Engineer: The target is a DUF2325 domain-containing protein from Flexistipes: MNVYILGGLKRLEKEYKKVGRKHGCKTRVLNTHCTNCNKCLKDSDAVIFMVDNASHKMVQSAKQTCKKNNIPMIFTDKASVNSLDSLISCMASRKNNPAACSI

The starting antibody Fv, numbered sequentially along each chain, is: VH: EVKLEESGGGLVQPGRSMKLSCVASGFDFSDVSMNWVRQSPEKGLEWIAQIDRPFDDHETYYSDSVKGRFTISRDDSKSSVYLQMKNLRSEDMGIYYCTWKENHALNWGQGTSVTVSS VL: DVVMTQTPLSLPVSLGDQASISCRSSQSLLVFGRHNDLHWYLQKPGQSPKLLIHRASNRASGVPDRFSGSGSGTDFTLKISRVEAEDLGVYFCSQSKGFSRTFGGGTKLELK

A model of the two together, with the target as the first chain:
């Protein structure tokens, strides 16, 4: 499973990946400008938006790609490793609505 | 036309090393993750290793059966992926396929044969 | 690892027959309530595997509409409405939800 984190803290990327592996996920931080969000995100299984750290333009482009490709979107105002752990655990346990894990 | 050309297979003695290569064309190599999958009569199809695209930091992943012995690498300027195999065992014998990921599934090369014989 | 079990192991047919191949997984392949990460491949004699169906039901480019995939969770089916000679070979299911990809043992579609 591939999970992209938009607006995550780059210094925590190693810890985000460790948490992801615990849940069978390959987690990646998307802080680099992506000129073609469809190309970057089309094969994602979910996108987590850490909205306090993400540009409005980047969020809108990623939302559009997720809608086009039926990719679950999860929104949070937190960027901690523990909050990510809780989010992925919630997403894995929710059979029908991973977006309900947004906080 | 998409092409994946594997090479470097052949006969090798147990405990020795071998390096497989795969050259890709007909698609944007730098946009995709690459995988090695082997096929043997005893175990069927078995995923071996993955290396991610440059955008995903060339992150590498290994099956437990090869972790510590095999190393996947890529050269995006040459559209090439490699599998360095060390300390080969008889159970490593099979056809090795270079693959690229599209729509969560794999697209396969033609394969290269690895025979491990004492 | 997710165990993939295919039935039957061998499927003898006549040309023009319908064919049905089953794949079961030891764990649900439904990813975040949206997609089933189950794929079907055909390996013709002397060839490498070729993608037929991605994510349970989506035909790959150039795959005829006589191939259809269905199922969700742990139970999946590949159907061929009219078998042609070019369809003979070994069919594999595979999952990509787990950290490691795993494959079914294969189903050989062969002439009676």
């Amino acid at each position: 499973m591939n999970v992209y984190i938009l607006g995550g803290l780059k210094r925590l990327e190693k810890e985000y990946k460790k948490v992801g592996r615990k849940h069978g996920c390959k987690t990646r931080v998307l802080n680099t400008h992506c000129t073609n969000c469809n190309k970057c995100l089309k094969d994602s299984d979910a996108v987590i938006f850490m909205v306090d750290n993400a540009s409005h333009k980047m969020v809108q482009s990623a939302k559009q790609t997720c809608k086009k490709n039926n990719i679950p979107m999860i929104f949070t105002d937190k960027a901690s490793v523990n909050s990510l752990d809780s989010l992925i655990s919630c997403m894995a346990s929710r059979k029908n609505n991973p977006a309900a894990c947004s906080i | 036309e998409v092409k994946l050309e594997e090479s470097g297979g052949g006969l090798v003695q147990p405990g020795r090393s071998m390096k497989l290569s795969c050259v890709a064309s007909g698609f944007d190599f730098s946009d995709v993750s690459m995988n090695w999958v082997r096929q043997s009569p005893e175990k069927g199809l078995e995923w071996i290793a993955q290396i991610d695209r440059p955008f995903d930091d060339h992150e590498t992943y290994y099956s437990d059966s090869v972790k510590g012995r095999f190393t996947i690498s890529r050269d995006d300027s040459k559209s090439s992926v490699y599998l360095q195999m060390k300390n080969l065992r008889s159970e490593d014998m099979g056809i090795y396929y270079c693959t690229w990921k599209e729509n969560h599934a794999l697209n396969w090369g033609q394969g290269t044969s690895v025979t491990v014989s004492s | 690892d997710v165990v993939m079990t295919q039935t039957p192991l061998s499927l003898p047919v006549s040309l023009g027959d319908q064919a049905s191949i089953s794949c079961r997984s030891s764990q649900s392949l439904l990813v975040f309530g949206r997609h089933n990460d189950l794929h079907w491949y055909l390996q013709k004699p002397g060839q490498s595997p070729k993608l037929l169906i991605h994510r349970a039901s989506n035909r790959a480019s150039g795959v005829p509409d006589r191939f259809s995939g269905s199922g969700s969770g742990t139970d999946f089916t590949l159907k061929i409405s009219r078998v042609e000679a070019e369809d003979l070979g070994v069919y594999f299911c595979s999952q990509s939800k787990g950290f490691s990809r795993t494959f079914g043992g294969g189903t050989k579609l062969e002439l009676k």

How does it sit?

Analyst: Both the structures and the binding changes here are computed, not measured. Acidic heavy-chain residues face target Lys17, Arg28 and Lys39, while heavy-chain Arg53 hydrogen-bonds to target Tyr4 and nearby backbone. The light chain covers target Met1, Gly24 and Pro72.

Engineer: What does heavy-chain E59Q with light-chain F99N do?

Analyst: Predicted binding is reduced. In CDR-H2, Gln59 loses glutamate's salt bridge to target Lys17. In CDR-L3, Asn99 gives up the ring's packing on target Arg21, Gly24 and Lys26. Either loss could matter.

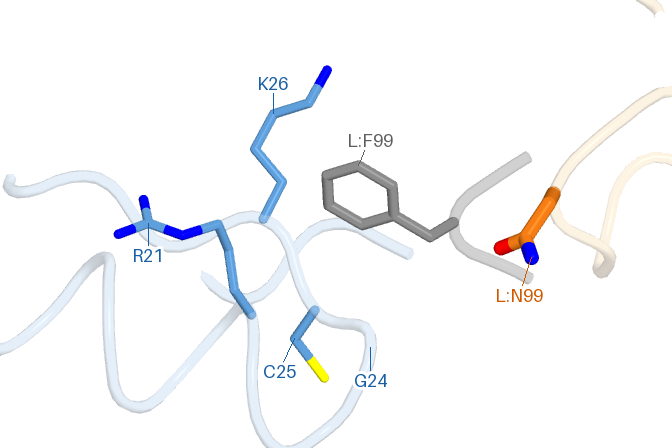
Light-chain F99N near target Arg21, Gly24 and Lys26, with the old side chain gray, the new orange and target residues blue. These views use one predicted model apiece and draw its polar contacts as dashes; the text goes by what most predictions agree on, which may be fewer bonds.

Engineer: And heavy-chain D28W/Q50W/D56K?

Analyst: It ranks far lower, with no reliable placement. The original residues held target Lys39, Lys26 and Arg28, respectively. Bulky rings and a reversed charge plausibly suit this basic surface poorly.

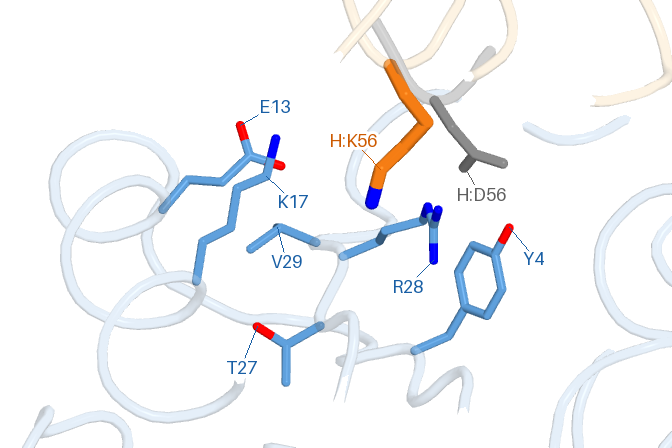
Heavy-chain D56K, laid onto the template's pose, near target Tyr4 and Arg28.

Engineer: What about heavy-chain D52E with light-chain G98S?

Analyst: Predicted binding is unchanged. The longer CDR-H2 acid trades a salt bridge with target Arg28 for one with Lys26. Light-chain Ser98, like the glycine, makes no lasting contact.

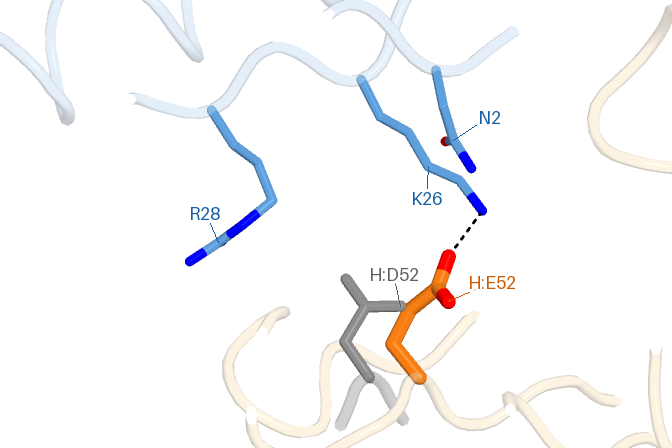
Heavy-chain D52E beside target Lys26 and Arg28.

Engineer: How does heavy-chain R53I/D56E fare?

Analyst: It is predicted to destabilize the complex. Glu56 keeps aspartate's contacts with target Tyr4 and Arg28. Ile53 cannot replace arginine's hydrogen bonds to target Tyr4 and the Lys39 and Cys40 backbone, making it the likelier cause.

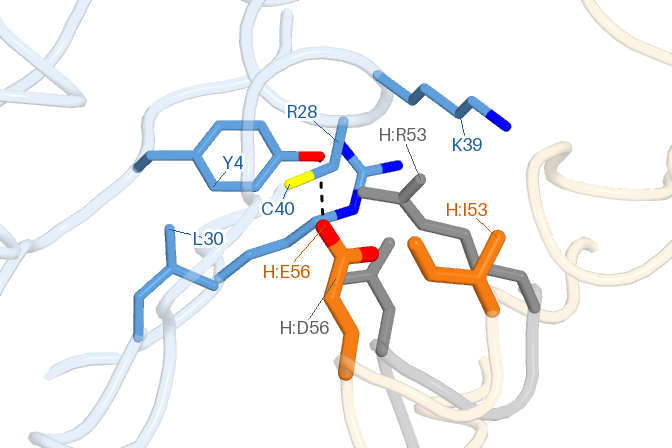
Heavy-chain R53I/D56E near target Tyr4, Arg28 and Cys40.

Engineer: And light-chain R34Q/R101H?

Analyst: Predicted binding is improved, and this becomes the template. In CDR-L1, Gln34 drops a hydrogen bond to target Asn70 but packs against Pro98 as well as Pro72. Position 101 makes no stable contact either way. Shedding positive charge may help against a lysine-rich target, though the mutations' effects cannot be separated.

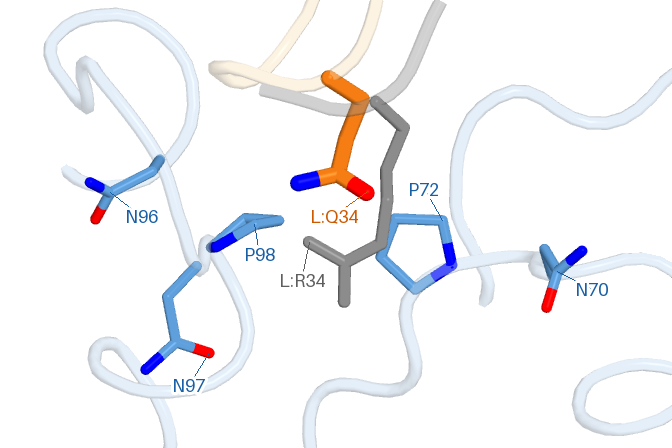
Light-chain R34Q near target Asn70, Pro72 and Pro98.

Engineer: What comes of light-chain V31T/G98F?

Analyst: The mutant ranks about level. Thr31 keeps valine's contacts with target Met1 and Asp45. Phe98 adds packing on target Gly24, Cys25 and Ala92, but light-chain Phe32 lets go of the latter two, perhaps cancelling the gain.

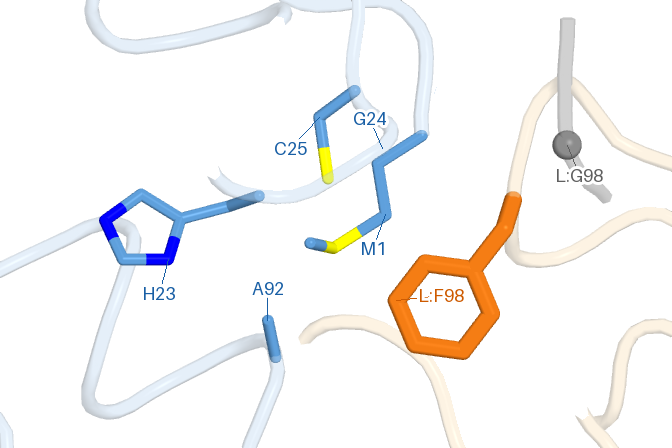
Light-chain G98F near target Gly24, Cys25 and Ala92.

Engineer: And light-chain V31I/G98F/F99Y?

Analyst: This ranks higher and is carried forward. Ile31 still meets target Met1 and Asp45, and Phe98 packs as in the previous mutant. The pose shifts, and Tyr99 gains a backbone-to-backbone hydrogen bond with target Gly24. Since Phe98 brought no net gain with Thr31, Ile31 or Tyr99 probably contributes.

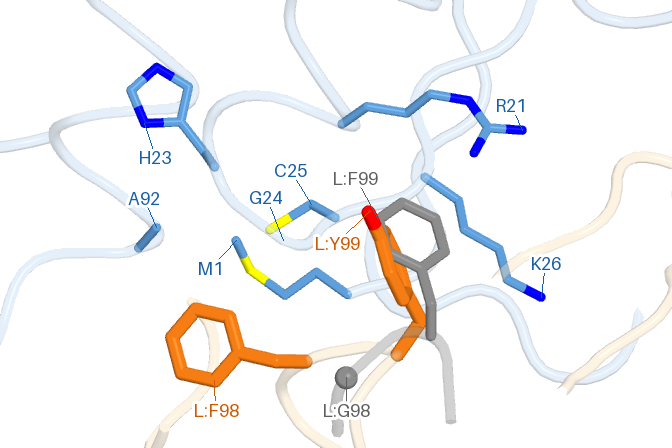
Light-chain G98F/F99Y near target Gly24, Cys25 and Lys26.

Engineer: What does heavy-chain V32W/D52E do?

Analyst: It is predicted to be harmful. In CDR-H1, valine grazed target Lys42, whereas Trp32 rests on Asp43. Glu52 keeps the salt bridges to target Lys26 and Arg28. D52E seemed tolerated earlier, so tryptophan's bulk is suspect, but the contacts show no clear cause.

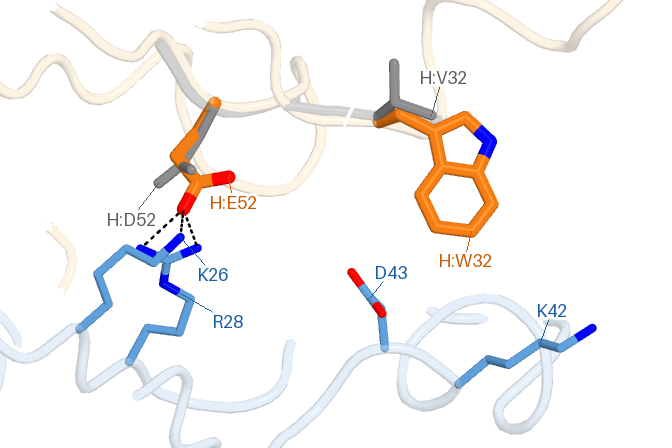
Heavy-chain V32W/D52E near target Lys26, Arg28 and Asp43.

Engineer: How about heavy-chain D31F with light-chain F32Y?

Analyst: The pair is predicted to be harmless. Heavy-chain Phe31 stays against target Lys39 but loses the salt bridge to Lys42. Light-chain Tyr32 adds packing on target Pro98 and a backbone hydrogen bond to Asn96, possibly compensating.

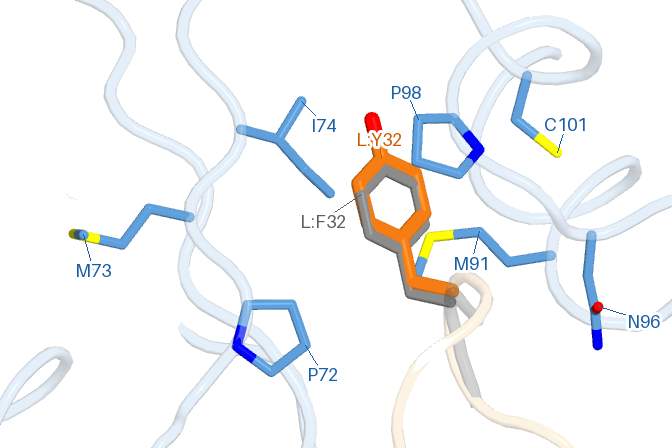
Light-chain F32Y near target Pro72, Asn96 and Pro98.

Engineer: And light-chain L30Y/Y99D?

Analyst: Predicted binding is sharply reduced, and the pose moves. In CDR-L1, Tyr30 only brushes target Asn96, where leucine packed. Asp99 retains target Lys26 but loses Gly24 and Cys25. Together with the F99N mutant, this suggests that position 99 needs a ring.

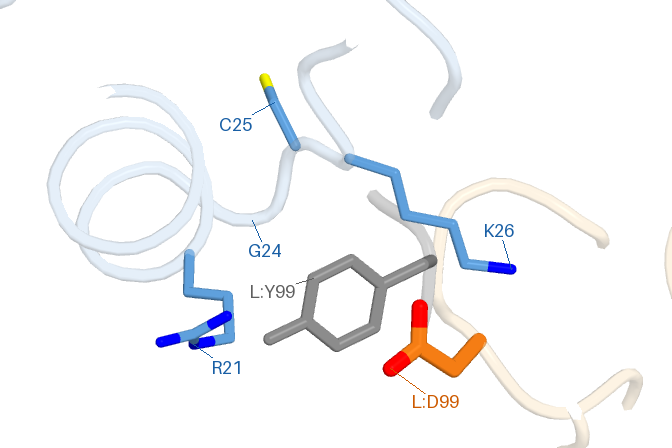
Light-chain Y99D near target Gly24, Cys25 and Lys26.

Engineer: What about heavy-chain R53Y with light-chain Q34F?

Analyst: It ranks much lower. Tyr53 hydrogen-bonds to target Tyr4 and Asp43 but abandons the Lys39 and Cys40 backbone, which arginine's guanidinium seems better shaped to reach. Phe34 packs on target Pro72 as glutamine did, though it may share the blame.

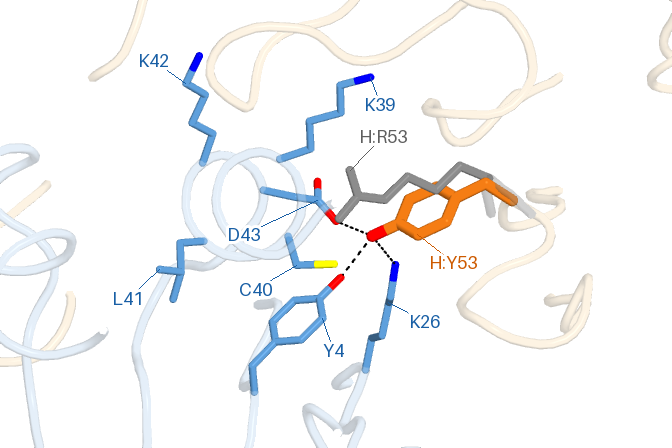
Heavy-chain R53Y near target Tyr4, Lys39, Cys40 and Asp43.

Engineer: And heavy-chain K101V with light-chain H35Y/F98G?

Analyst: That is predicted to destabilize the complex greatly. In CDR-H3, Val101 loses a faint contact with target Asp43. In CDR-L1, Tyr35 loses histidine's hydrogen bond to the target Asn70 backbone and its packing on Pro72. Gly98 removes the ring lying against target Gly24, Cys25 and Ala92. No single loss is isolated.

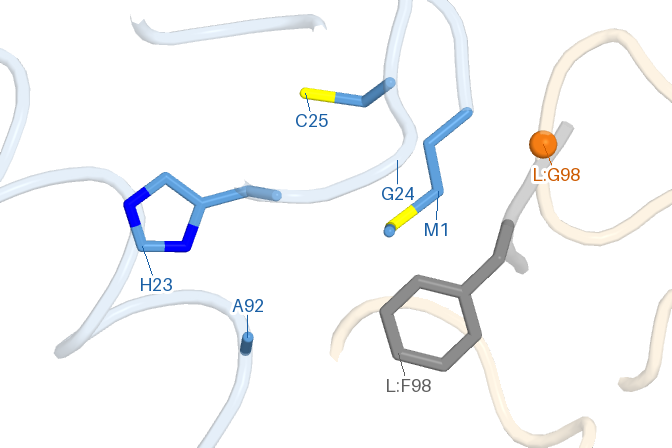
Light-chain F98G near target Gly24, Cys25 and Ala92.

Engineer: What does light-chain L30D/F32L do?

Analyst: It is predicted to stabilize the complex and becomes the template. Leu32 keeps phenylalanine's packing on target Pro72, Ile74 and Met91 and adds Cys101, perhaps fitting this greasy patch better. Asp30 trades packing on target Asn96 for light contact around Lys95, where negative charge might help. Credit could belong to either.

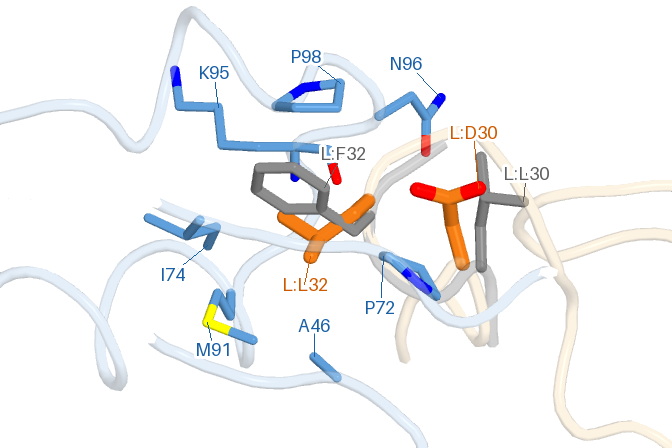
Light-chain L30D/F32L near target Ile74, Met91 and Lys95.

Engineer: And heavy-chain R53E/D57V with light-chain D37E?

Analyst: Predicted binding is reduced. Glu53 pairs with target Arg28 but forfeits arginine's hydrogen bonds. Val57, also in CDR-H2, escapes repulsion from target Glu13 but loses a salt bridge to Lys17. In CDR-L1, Glu37 remains near the like-charged target Asp45. The heavy-chain losses seem the likelier cause.

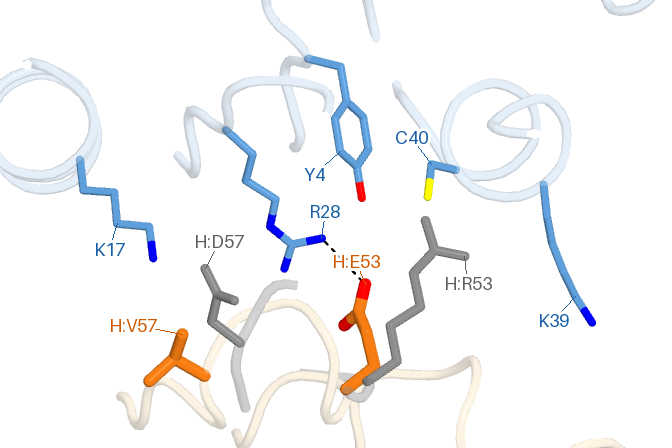
Heavy-chain R53E/D57V near target Tyr4, Lys17 and Arg28.

Engineer: How does light-chain L32N/R55Y compare?

Analyst: It ranks lower. Polar Asn32 keeps only target Pro72 from leucine's hydrophobic patch. In CDR-L2, Tyr55 replaces a salt bridge to target Asp45 with a hydrogen bond. Both changes plausibly cost something.

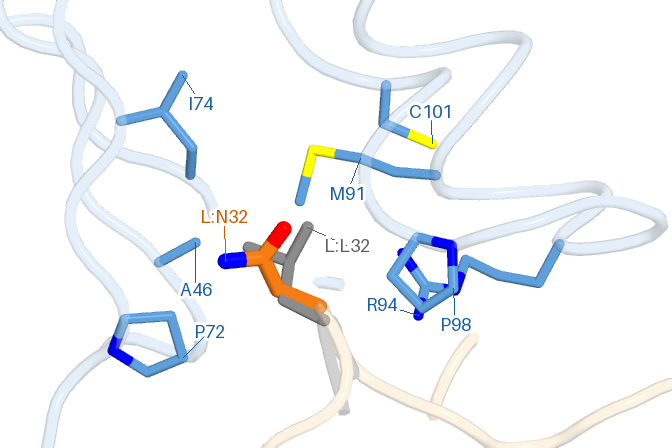
Light-chain L32N near target Pro72, Ile74 and Met91.

Engineer: What about heavy-chain V32P/Q50N?

Analyst: Predicted binding is essentially unchanged. Pro32 gives up only a marginal contact with target Lys42, and the shorter amide of Asn50, in CDR-H2, still hydrogen-bonds to target Lys26.

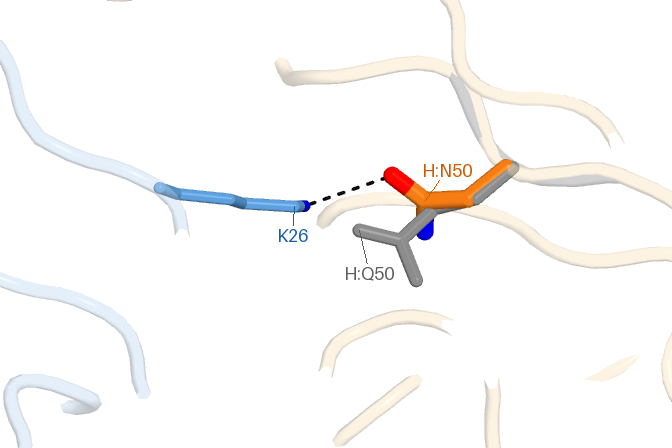
Heavy-chain Q50N beside target Lys26.

Engineer: And heavy-chain E59P with light-chain S28R/K97Q?

Analyst: This is predicted to be very harmful, and its placement is uncertain. In the template, Glu59 pairs with target Lys17 and Arg21, Ser28 in CDR-L1 touches target Arg94, and Lys97 in CDR-L3 holds target Met1, Met91 and Ala92. Proline removes a charge and may distort the loop, while Arg28 could repel the target's arginine.

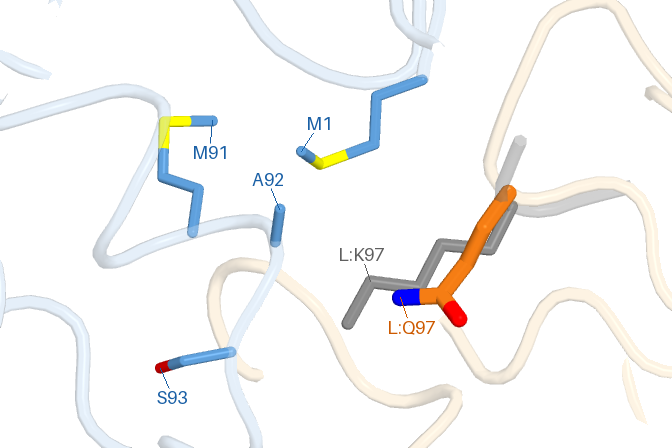
Light-chain K97Q, laid onto the template's pose, near target Met1, Met91 and Ala92.

Engineer: What does heavy-chain E59D/H104T do?

Analyst: It ranks about the same. Asp59 keeps the salt bridge to target Lys17 but not Arg21. In CDR-H3, Thr104 exchanges histidine's contacts with target Asp43 and Asp45 for a backbone hydrogen bond to Asp43. Both positions seem to tolerate something smaller.

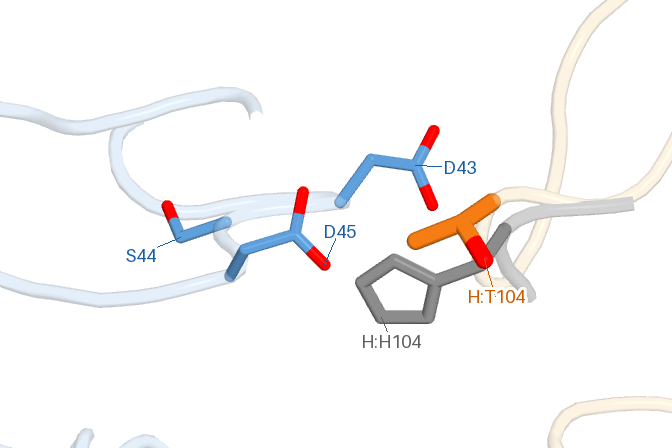
Heavy-chain H104T near target Asp43 and Asp45.

Engineer: Which design is best overall?

Analyst: The one combining light-chain L30D/V31I/F32L/R34Q/G98F/F99Y/R101H with the original heavy chain. It ranks far higher than the start, with a confidently predicted interface: VH: EVKLEESGGGLVQPGRSMKLSCVASGFDFSDVSMNWVRQSPEKGLEWIAQIDRPFDDHETYYSDSVKGRFTISRDDSKSSVYLQMKNLRSEDMGIYYCTWKENHALNWGQGTSVTVSS VL: DVVMTQTPLSLPVSLGDQASISCRSSQSLDILGQHNDLHWYLQKPGQSPKLLIHRASNRASGVPDRFSGSGSGTDFTLKISRVEAEDLGVYFCSQSKFYSHTFGGGTKLELK

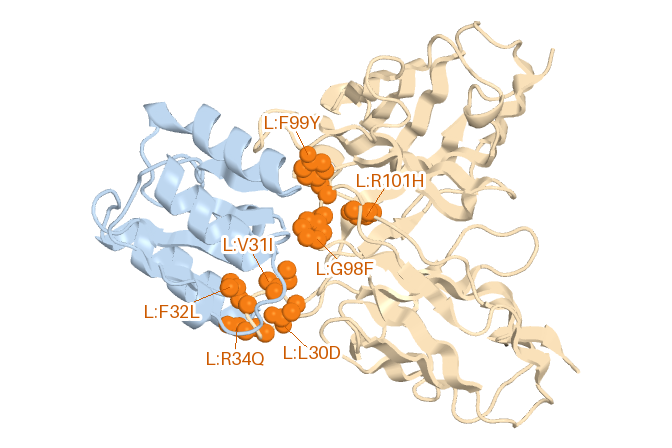
The final complex, with the target pale blue, the binder pale orange and changed side chains as orange spheres.

Engineer: So what does this target want?

Analyst: On the heavy chain, the predictions favor acids at 52, 56, 57 and 59 facing target Lys17, Arg21, Lys26 and Arg28. They also favor Arg53 against the target's Lys39 and Cys40 backbone, as every mutant replacing it ranked lower. The untested Phe55 packs on target Leu30 and Cys34.

On the light chain, they favor a hydrophobic residue such as Leu32 against target Pro72, Ile74 and Met91, and aromatic rings at 98 and 99 over target Gly24 and Cys25. His35, Arg55 and Lys97 seem worth keeping for their polar contacts.

They disfavor stripping acids from CDR-H2, tryptophan at heavy-chain 32 or 50, and small polar residues at light-chain 32 or 99. Every mutant combined mutations, so these preferences remain inferences.